The site on this adenine methyltransferase posed a problem of mixed chemistry: prolines, alanines, leucines and a tryptophan lay among charged side chains and exposed loop backbone. A binder had to cover the nonpolar surface while accommodating the polar groups around it.

Target sequence: MSLSSHQSARMGNDEWLTPPEILAALGPFELDPCAPIKRPWPTAALHFTTRSDGLARAWGDRRVWLNPPFGQEAAKWIRKAALHGNAIALIPARTETAMFHDWVWGQADAVLFLRGRPHFHFVDGSRAPFNSGAPICLVAYGERNALVLREAIERGELAGFVVDAKGSPTTTTNTGAVAPAVGLPAA

The starting design was a 64-residue minibinder that met the site with two helices and an acidic tail: NQEEEDERDEEELRKLRKQIIRAAKSNKDTGPIRRLMFQWMRVPLRMLRRRDGGDDDDADAVKQ

Modelled complex:
Amino acid sequence: MSLSSHQSARMGNDEWLTPPEILAALGPFELDPCAPIKRPWPTAALHFTTRSDGLARAWGDRRVWLNPPFGQEAAKWIRKAALHGNAIALIPARTETAMFHDWVWGQADAVLFLRGRPHFHFVDGSRAPFNSGAPICLVAYGERNALVLREAIERGELAGFVVDAKGSPTTTTNTGAVAPAVGLPAA
Amino acid sequence: NQEEEDERDEEELRKLRKQIIRAAKSNKDTGPIRRLMFQWMRVPLRMLRRRDGGDDDDADAVKQ
Repeated sequence: MSLSSHQSARMGNDEWLTPPEILAALGPFELDPCAPIKRPWPTAALHFTTRSDGLARAWGDRRVWLNPPFGQEAAKWIRKAALHGNAIALIPARTETAMFHDWVWGQADAVLFLRGRPHFHFVDGSRAPFNSGAPICLVAYGERNALVLREAIERGELAGFVVDAKGSPTTTTNTGAVAPAVGLPAA
Repeated sequence: NQEEEDERDEEELRKLRKQIIRAAKSNKDTGPIRRLMFQWMRVPLRMLRRRDGGDDDDADAVKQ
């Protein structure tokens, strides 16, 4: 069940901007590969939009902010973020889903479960009159990004609880010349 | 030099972060937030261009 389907009657638009206080607490970011074309302010230094197909494009060595479309498409974006290994993603906290078990648990370094629900902004910059409608979490890929989540809590800039999501790194298990299945290097 | 520029950029980022968070908590007007976000994101763009040597592919860079 996606966040947008719960709120579609009231909102009419699935393209929401991340609250600026979240971006400020966790940023700055170098790339937002899933940015709306029209935006009242930048979410990163560089943006890919639907015109440039951020799923198909290389993300480089950039620190990524990811606010993907909710629902079934989110899994593709989260998979790429996990393989990229240097990102923070904002997604609904639906921990029972295949996406969460395949690409967050054991793949991410940390997850921050926000206290309360943030008020998103519409693409015109106006504050939505209601909150997200569902619990939200922030998923950190890469140890630096996990530290950023914890520091934001320590500074009082975000409220919530951070859990360690990283499993043990898998090195070579069958002595083949195959890259590790997980996309993350050791710290 | 580059280390001095990076240090100044990091200090500017810290100052702007605090201002953005303060403005967002006030919950009154998006105009100041918009201005601060543009100022804030120019910093990582400058740092990225110093690191990567300039041109970005089809990315839509921060303007203003």

All structures and changes in binding came from calculation, not experiment. Each step mutated the template, meaning the best binder so far, and only a superior variant replaced it.

## Step 1: Leu13→Tyr

Leu13, in the binder's first helix, rested against target Pro28. With tyrosine there, predicted binding was reduced. The new ring kept that contact and hydrogen-bonded to the backbone of target Gly27, but the second helix lost some packing, suggesting that the larger residue disturbed the fit elsewhere.

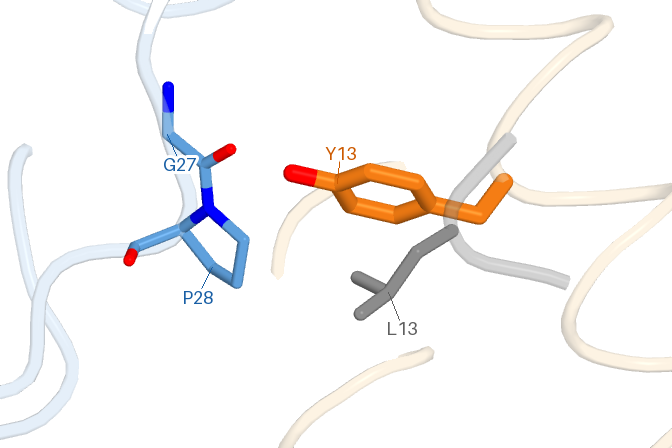
Leu13→Tyr beside Gly27 and Pro28, with the old side chain gray, the new one orange and the target's residues blue. Each close-up shows one of several predicted models, with close polar atoms joined by dashes; the text goes by what most predictions agree on, which may be fewer bonds.

## Step 2: Asp60→Glu

In the tail, Asp60 formed a salt bridge with target Arg39 and backbone hydrogen bonds with target His47. Lengthening it to glutamate left predicted binding unchanged. Glutamate made the same interactions, so either acid apparently served.

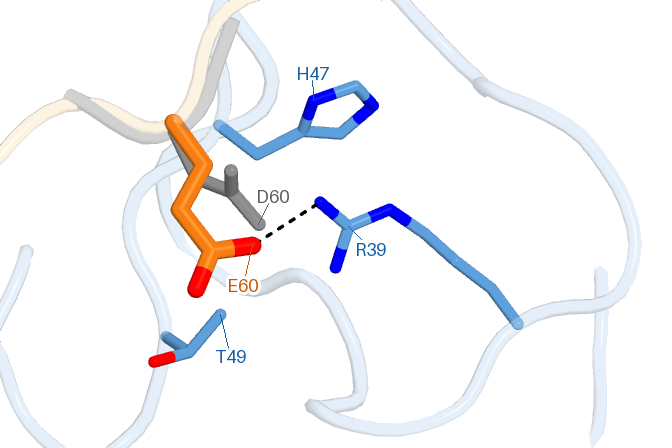
Asp60→Glu with target Arg39, His47 and Thr49.

## Step 3: Ala61→Pro

Ala61, also in the tail, only grazed target Ala45 and Leu46. Proline was favored by the calculation and entered the template. It touched the target no more than alanine had, although binder Met41 now reached target Pro28 and binder Leu48 reached target Glu30. Proline restricts backbone rotation, and may have steadied its neighbors for hydrogen bonding to the target's backbone.

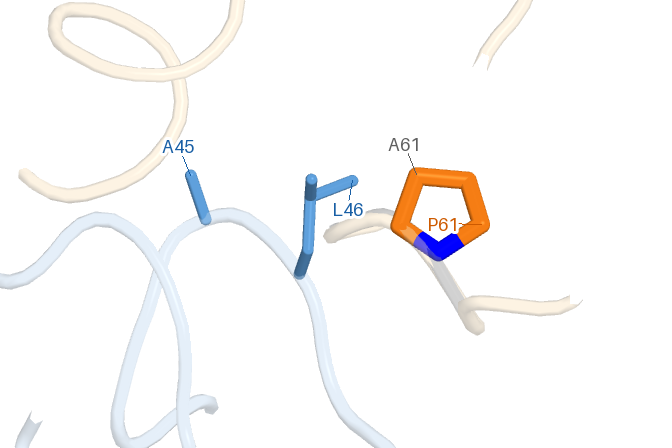
Ala61→Pro near target Ala45 and Leu46.

## Step 4: Pro44→Leu and Asp60→Glu

Pro44, in the second helix, lay against target Pro28 and Ala45, while Asp60 held target Arg39 and His47. The double mutation brought a predicted gain, and both changes were carried forward.

Leu44 kept the old contacts and added target Phe29 and Glu30; Glu60 added a salt bridge to target Arg51. Leucine offers more nonpolar surface and suits a helix better than proline. It was the likelier contributor, given the neutral second step, but was not tested alone.

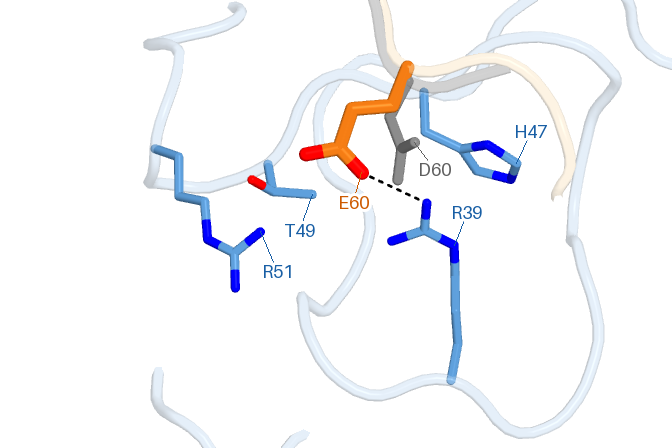
Asp60→Glu among target Arg39, His47, Thr49 and Arg51.

## Step 5: Phe38→Ser and Val43→Ala

In the second helix, Phe38 covered target Trp41 and Pro42, whereas Val43 had no lasting target contact. The variant was inferior by the score. Ser38 merely brushed Pro42, so lost aromatic packing was a plausible cause, though an effect of Ala43 could not be excluded.

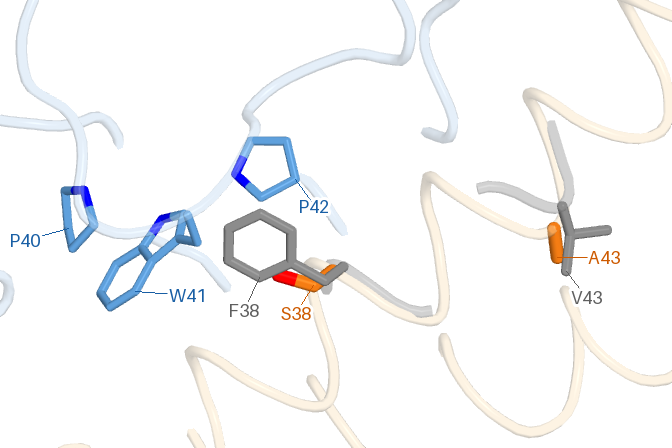
Phe38→Ser and Val43→Ala with target Pro40, Trp41 and Pro42.

## Step 6: Asp56→Val

Asp56 sat in the tail without a consistent partner on the target. Valine was neutral in the calculation. It reached target Leu46, but binder Leu45 lost its hold on target Ala45 and Leu46, perhaps canceling the benefit.

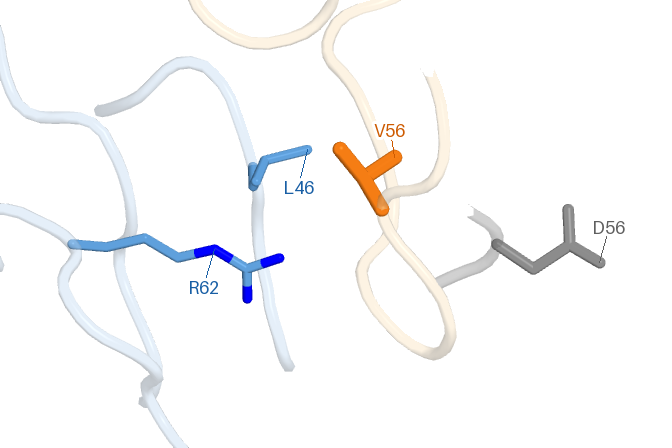
Asp56→Val near target Leu46 and Arg62, with the old binder laid onto the new pose.

## Step 7: Leu48→Ile and Asp56→Val

The same tail mutation was paired with a change at Leu48, which leaned from the second helix onto target Glu30 and Leu46. Predicted binding was again unchanged. Isoleucine preserved both contacts, and Val56 met target Leu46 without evident advantage.

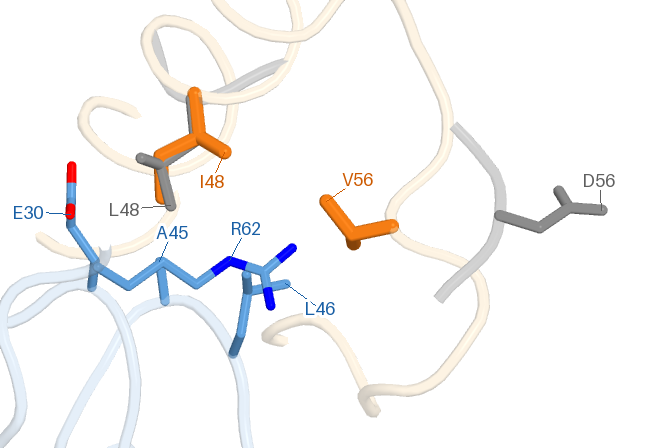
Leu48→Ile and Asp56→Val with target Glu30, Ala45, Leu46 and Arg62.

## Step 8: Met41→Ala and Val43→Ala

Met41, in the second helix, spanned target Pro28, Pro42, Ala44 and Ala45; Val43 did not engage the target. Shortening both was expected to hurt. Ala41 retained only Pro42, probably leaving bare a surface that flexible methionine had covered, although the two mutations were not separated.

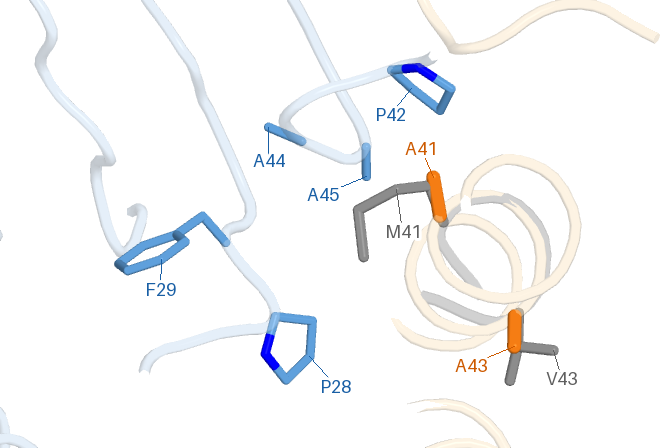
Met41→Ala and Val43→Ala with target Pro28, Pro42, Ala44 and Ala45.

## Step 9: Arg34→Val and Leu48→Asn

Arg34, in the second helix, lay along target Pro40 and Trp41 and hydrogen-bonded to the Pro40 backbone. Leu48 touched target Glu30 and Leu46. The pair of mutations gave a predicted loss. Val34 kept only Trp41, and Asn48 scarcely reached Glu30, so either could have been responsible.

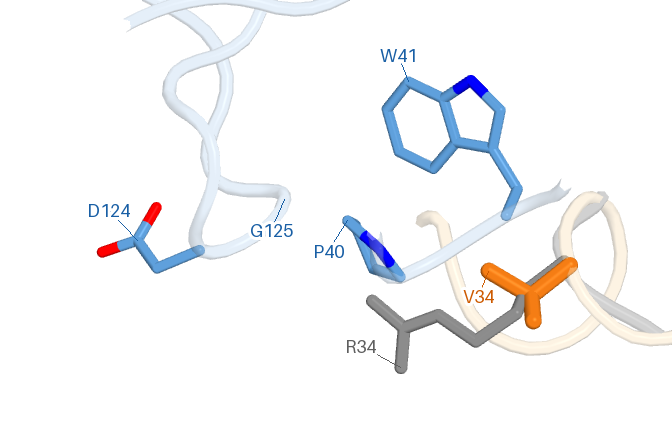
Arg34→Val with target Pro40, Trp41, Asp124 and Gly125.

## Step 10: Leu48→Asn

Here Leu48 alone was replaced in its seat against target Glu30 and Leu46. Asparagine was disfavored by the calculation. It hydrogen-bonded to Glu30 but gave up Leu46, and nearby binder Leu44 and Leu45 also lost contacts. A polar bond apparently could not repay the lost nonpolar packing.

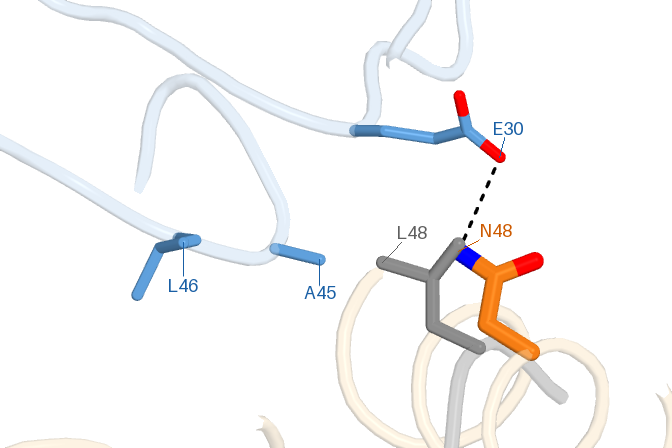
Leu48→Asn beside target Glu30, Ala45 and Leu46.

## Step 11: Leu48→Ile

The same leucine, with the same partners, was exchanged for its isomer. The score rated the two about equal, and leucine stayed. Isoleucine maintained contact with target Glu30 and Leu46, suggesting that nonpolar bulk mattered more than the position of the branch.

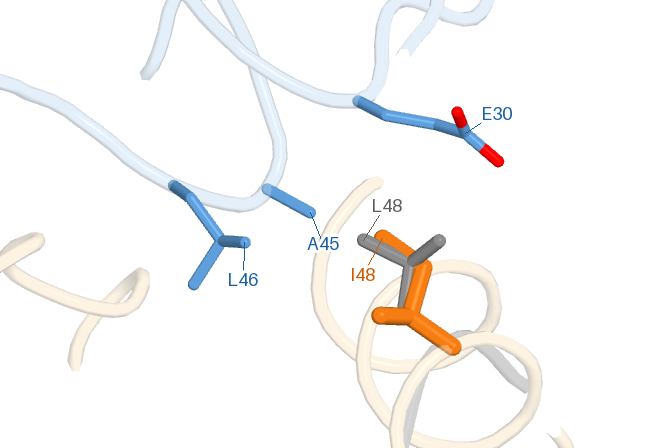
Leu48→Ile beside target Glu30, Ala45 and Leu46.

## Step 12: Asp57→Thr and Glu60→Asp

In the tail, Asp57 paired with target Arg62, and Glu60 with target Arg39 and Arg51 while also bonding to His47. Changing both made no appreciable predicted difference. All these salt bridges disappeared, while a backbone hydrogen bond to His47 survived. Such ion pairs may have been worth little, as is common where water competes for the charges.

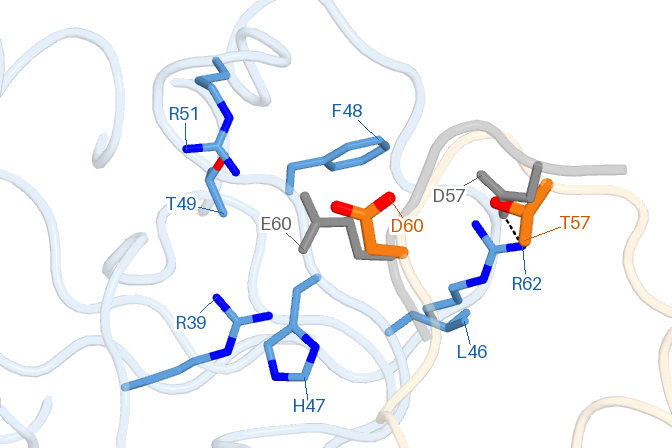
Asp57→Thr and Glu60→Asp with target Arg39, His47, Arg51 and Arg62.

## Step 13: Lys25→Arg

Lys25, in the first helix, made no persistent target contact. Arginine left predicted binding unchanged and was not retained. It nevertheless formed a salt bridge with target Glu21 and hydrogen bonds to the backbone of target Gly156 and Glu157. The cost of ordering and desolvating a long side chain may have offset them.

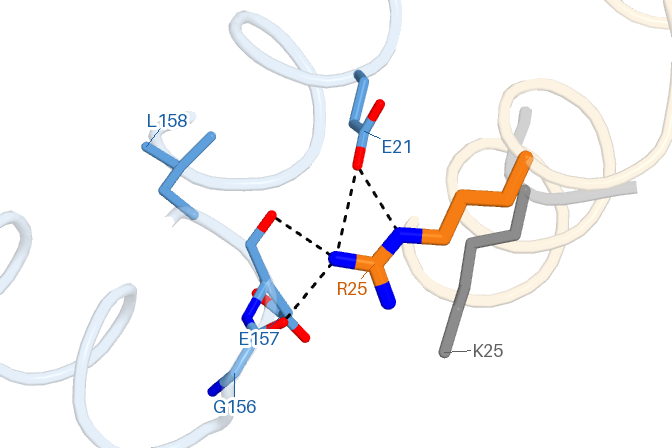
Lys25→Arg with target Glu21, Gly156 and Glu157.

## Step 14: Phe38→Tyr and Leu45→Tyr

Along the second helix, Phe38 contacted target Trp41 and Pro42, and Leu45 contacted target Ala45 and Leu46. The two tyrosines were expected neither to help nor to hurt. Tyr38 kept both partners, consistent with an aromatic ring suiting that patch, while Tyr45 kept only Leu46.

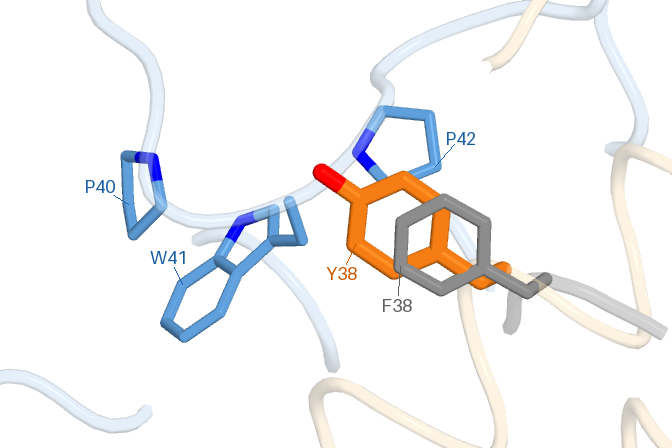
Phe38→Tyr with target Pro40, Trp41 and Pro42.

## Step 15: Leu48→Ser

Leu48, still against target Glu30 and Leu46, became a small polar residue. Predicted binding was reduced. Serine found no stable contact, and binder Leu44 and Leu45 lost packing as they had with asparagine, supporting the inference that this position needed nonpolar bulk.

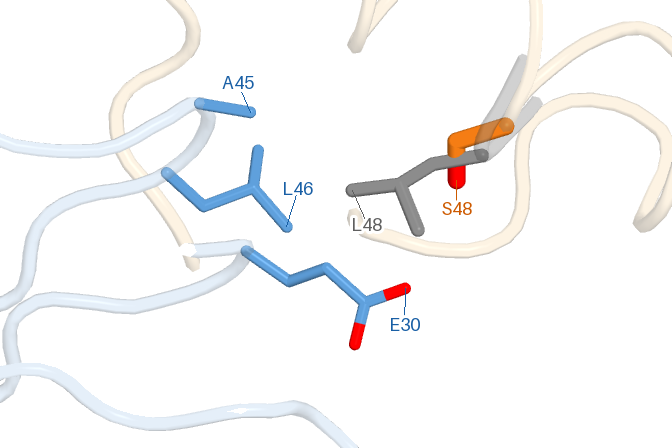
Leu48→Ser beside target Glu30, Ala45 and Leu46.

## Step 16: Arg17→Trp and Arg51→Asn

Arg17, in the first helix, touched target Ala24, hydrogen-bonded to its backbone and paired with target Glu157, despite the like charge of target Arg155 nearby. Binder Arg51, in the second helix, paired with target Glu30. The predicted loss was large. The variant could not be placed reliably on the target, so no contacts explained the result, and neither mutation could be singled out.

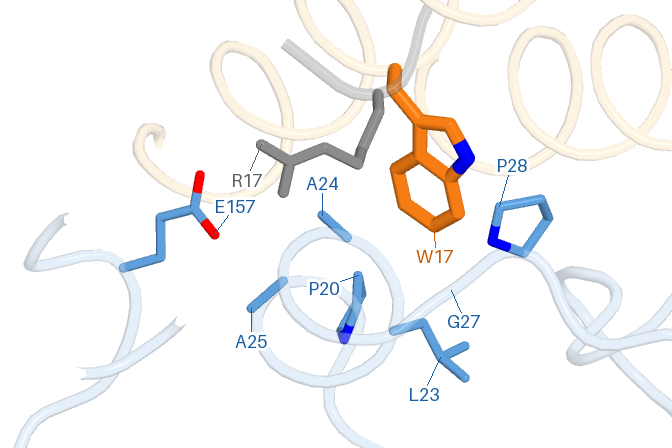
Arg17→Trp with target residues including Ala24, Ala25 and Glu157.

## Step 17: Arg34→Val and Arg51→Met

Binder Arg34 engaged target Pro40 and Trp41, and binder Arg51 formed its salt bridge with target Glu30. The variant with both made nonpolar was inferior by the score. Val34 hardly touched either partner, and Met51 had none. Both variants containing Val34 had thus fared worse, but each carried a second mutation that could have accounted for it.

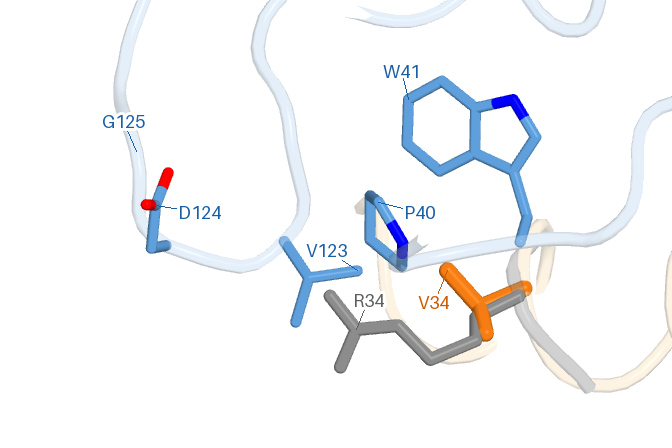
Arg34→Val with target Pro40, Trp41, Val123, Asp124 and Gly125.

## The final design and the target's preferences

The best design was the template from step 4, carrying Pro44→Leu, Asp60→Glu and Ala61→Pro. It was far superior to the start by the score, and its interface was predicted with confidence.

Final sequence: NQEEEDERDEEELRKLRKQIIRAAKSNKDTGPIRRLMFQWMRVLLRMLRRRDGGDDDDAEPVKQ

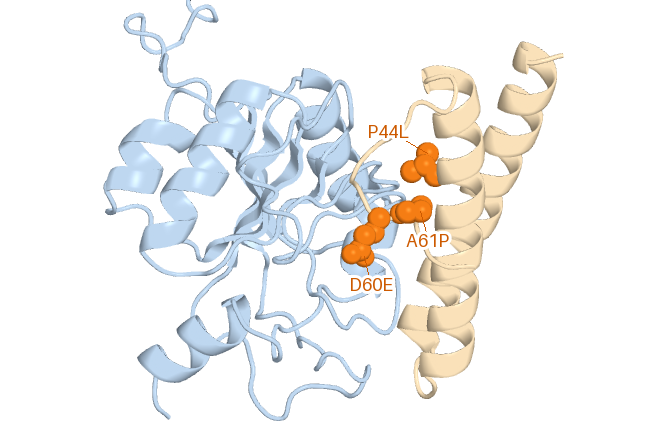
The final complex, with the target pale blue, the binder pale orange and the side chains that differ from the start as orange spheres.

The predictions favored a continuous nonpolar face on the binder's second helix: an aromatic ring at 38 over target Trp41 and Pro42, methionine at 41 and leucine at 44 around target Pro28 and Ala45, and leucine or isoleucine at 48 against target Leu46. Of these, only position 48 was tested alone. Binder Ile20, Ile21, Met37 and Trp40 extended the modeled packing but were never varied.

In the tail, the calculation favored proline at 61, between residues that paired with the target's backbone, and accepted either acid at 60. It also supported keeping binder arginines 17, 34 and 51, though only on the evidence of double mutations. Extra salt bridges offered little predicted benefit in themselves. The changes to avoid, by these predictions, were tyrosine at 13, small polar residues at 48 and, probably, short side chains at 38 and 41.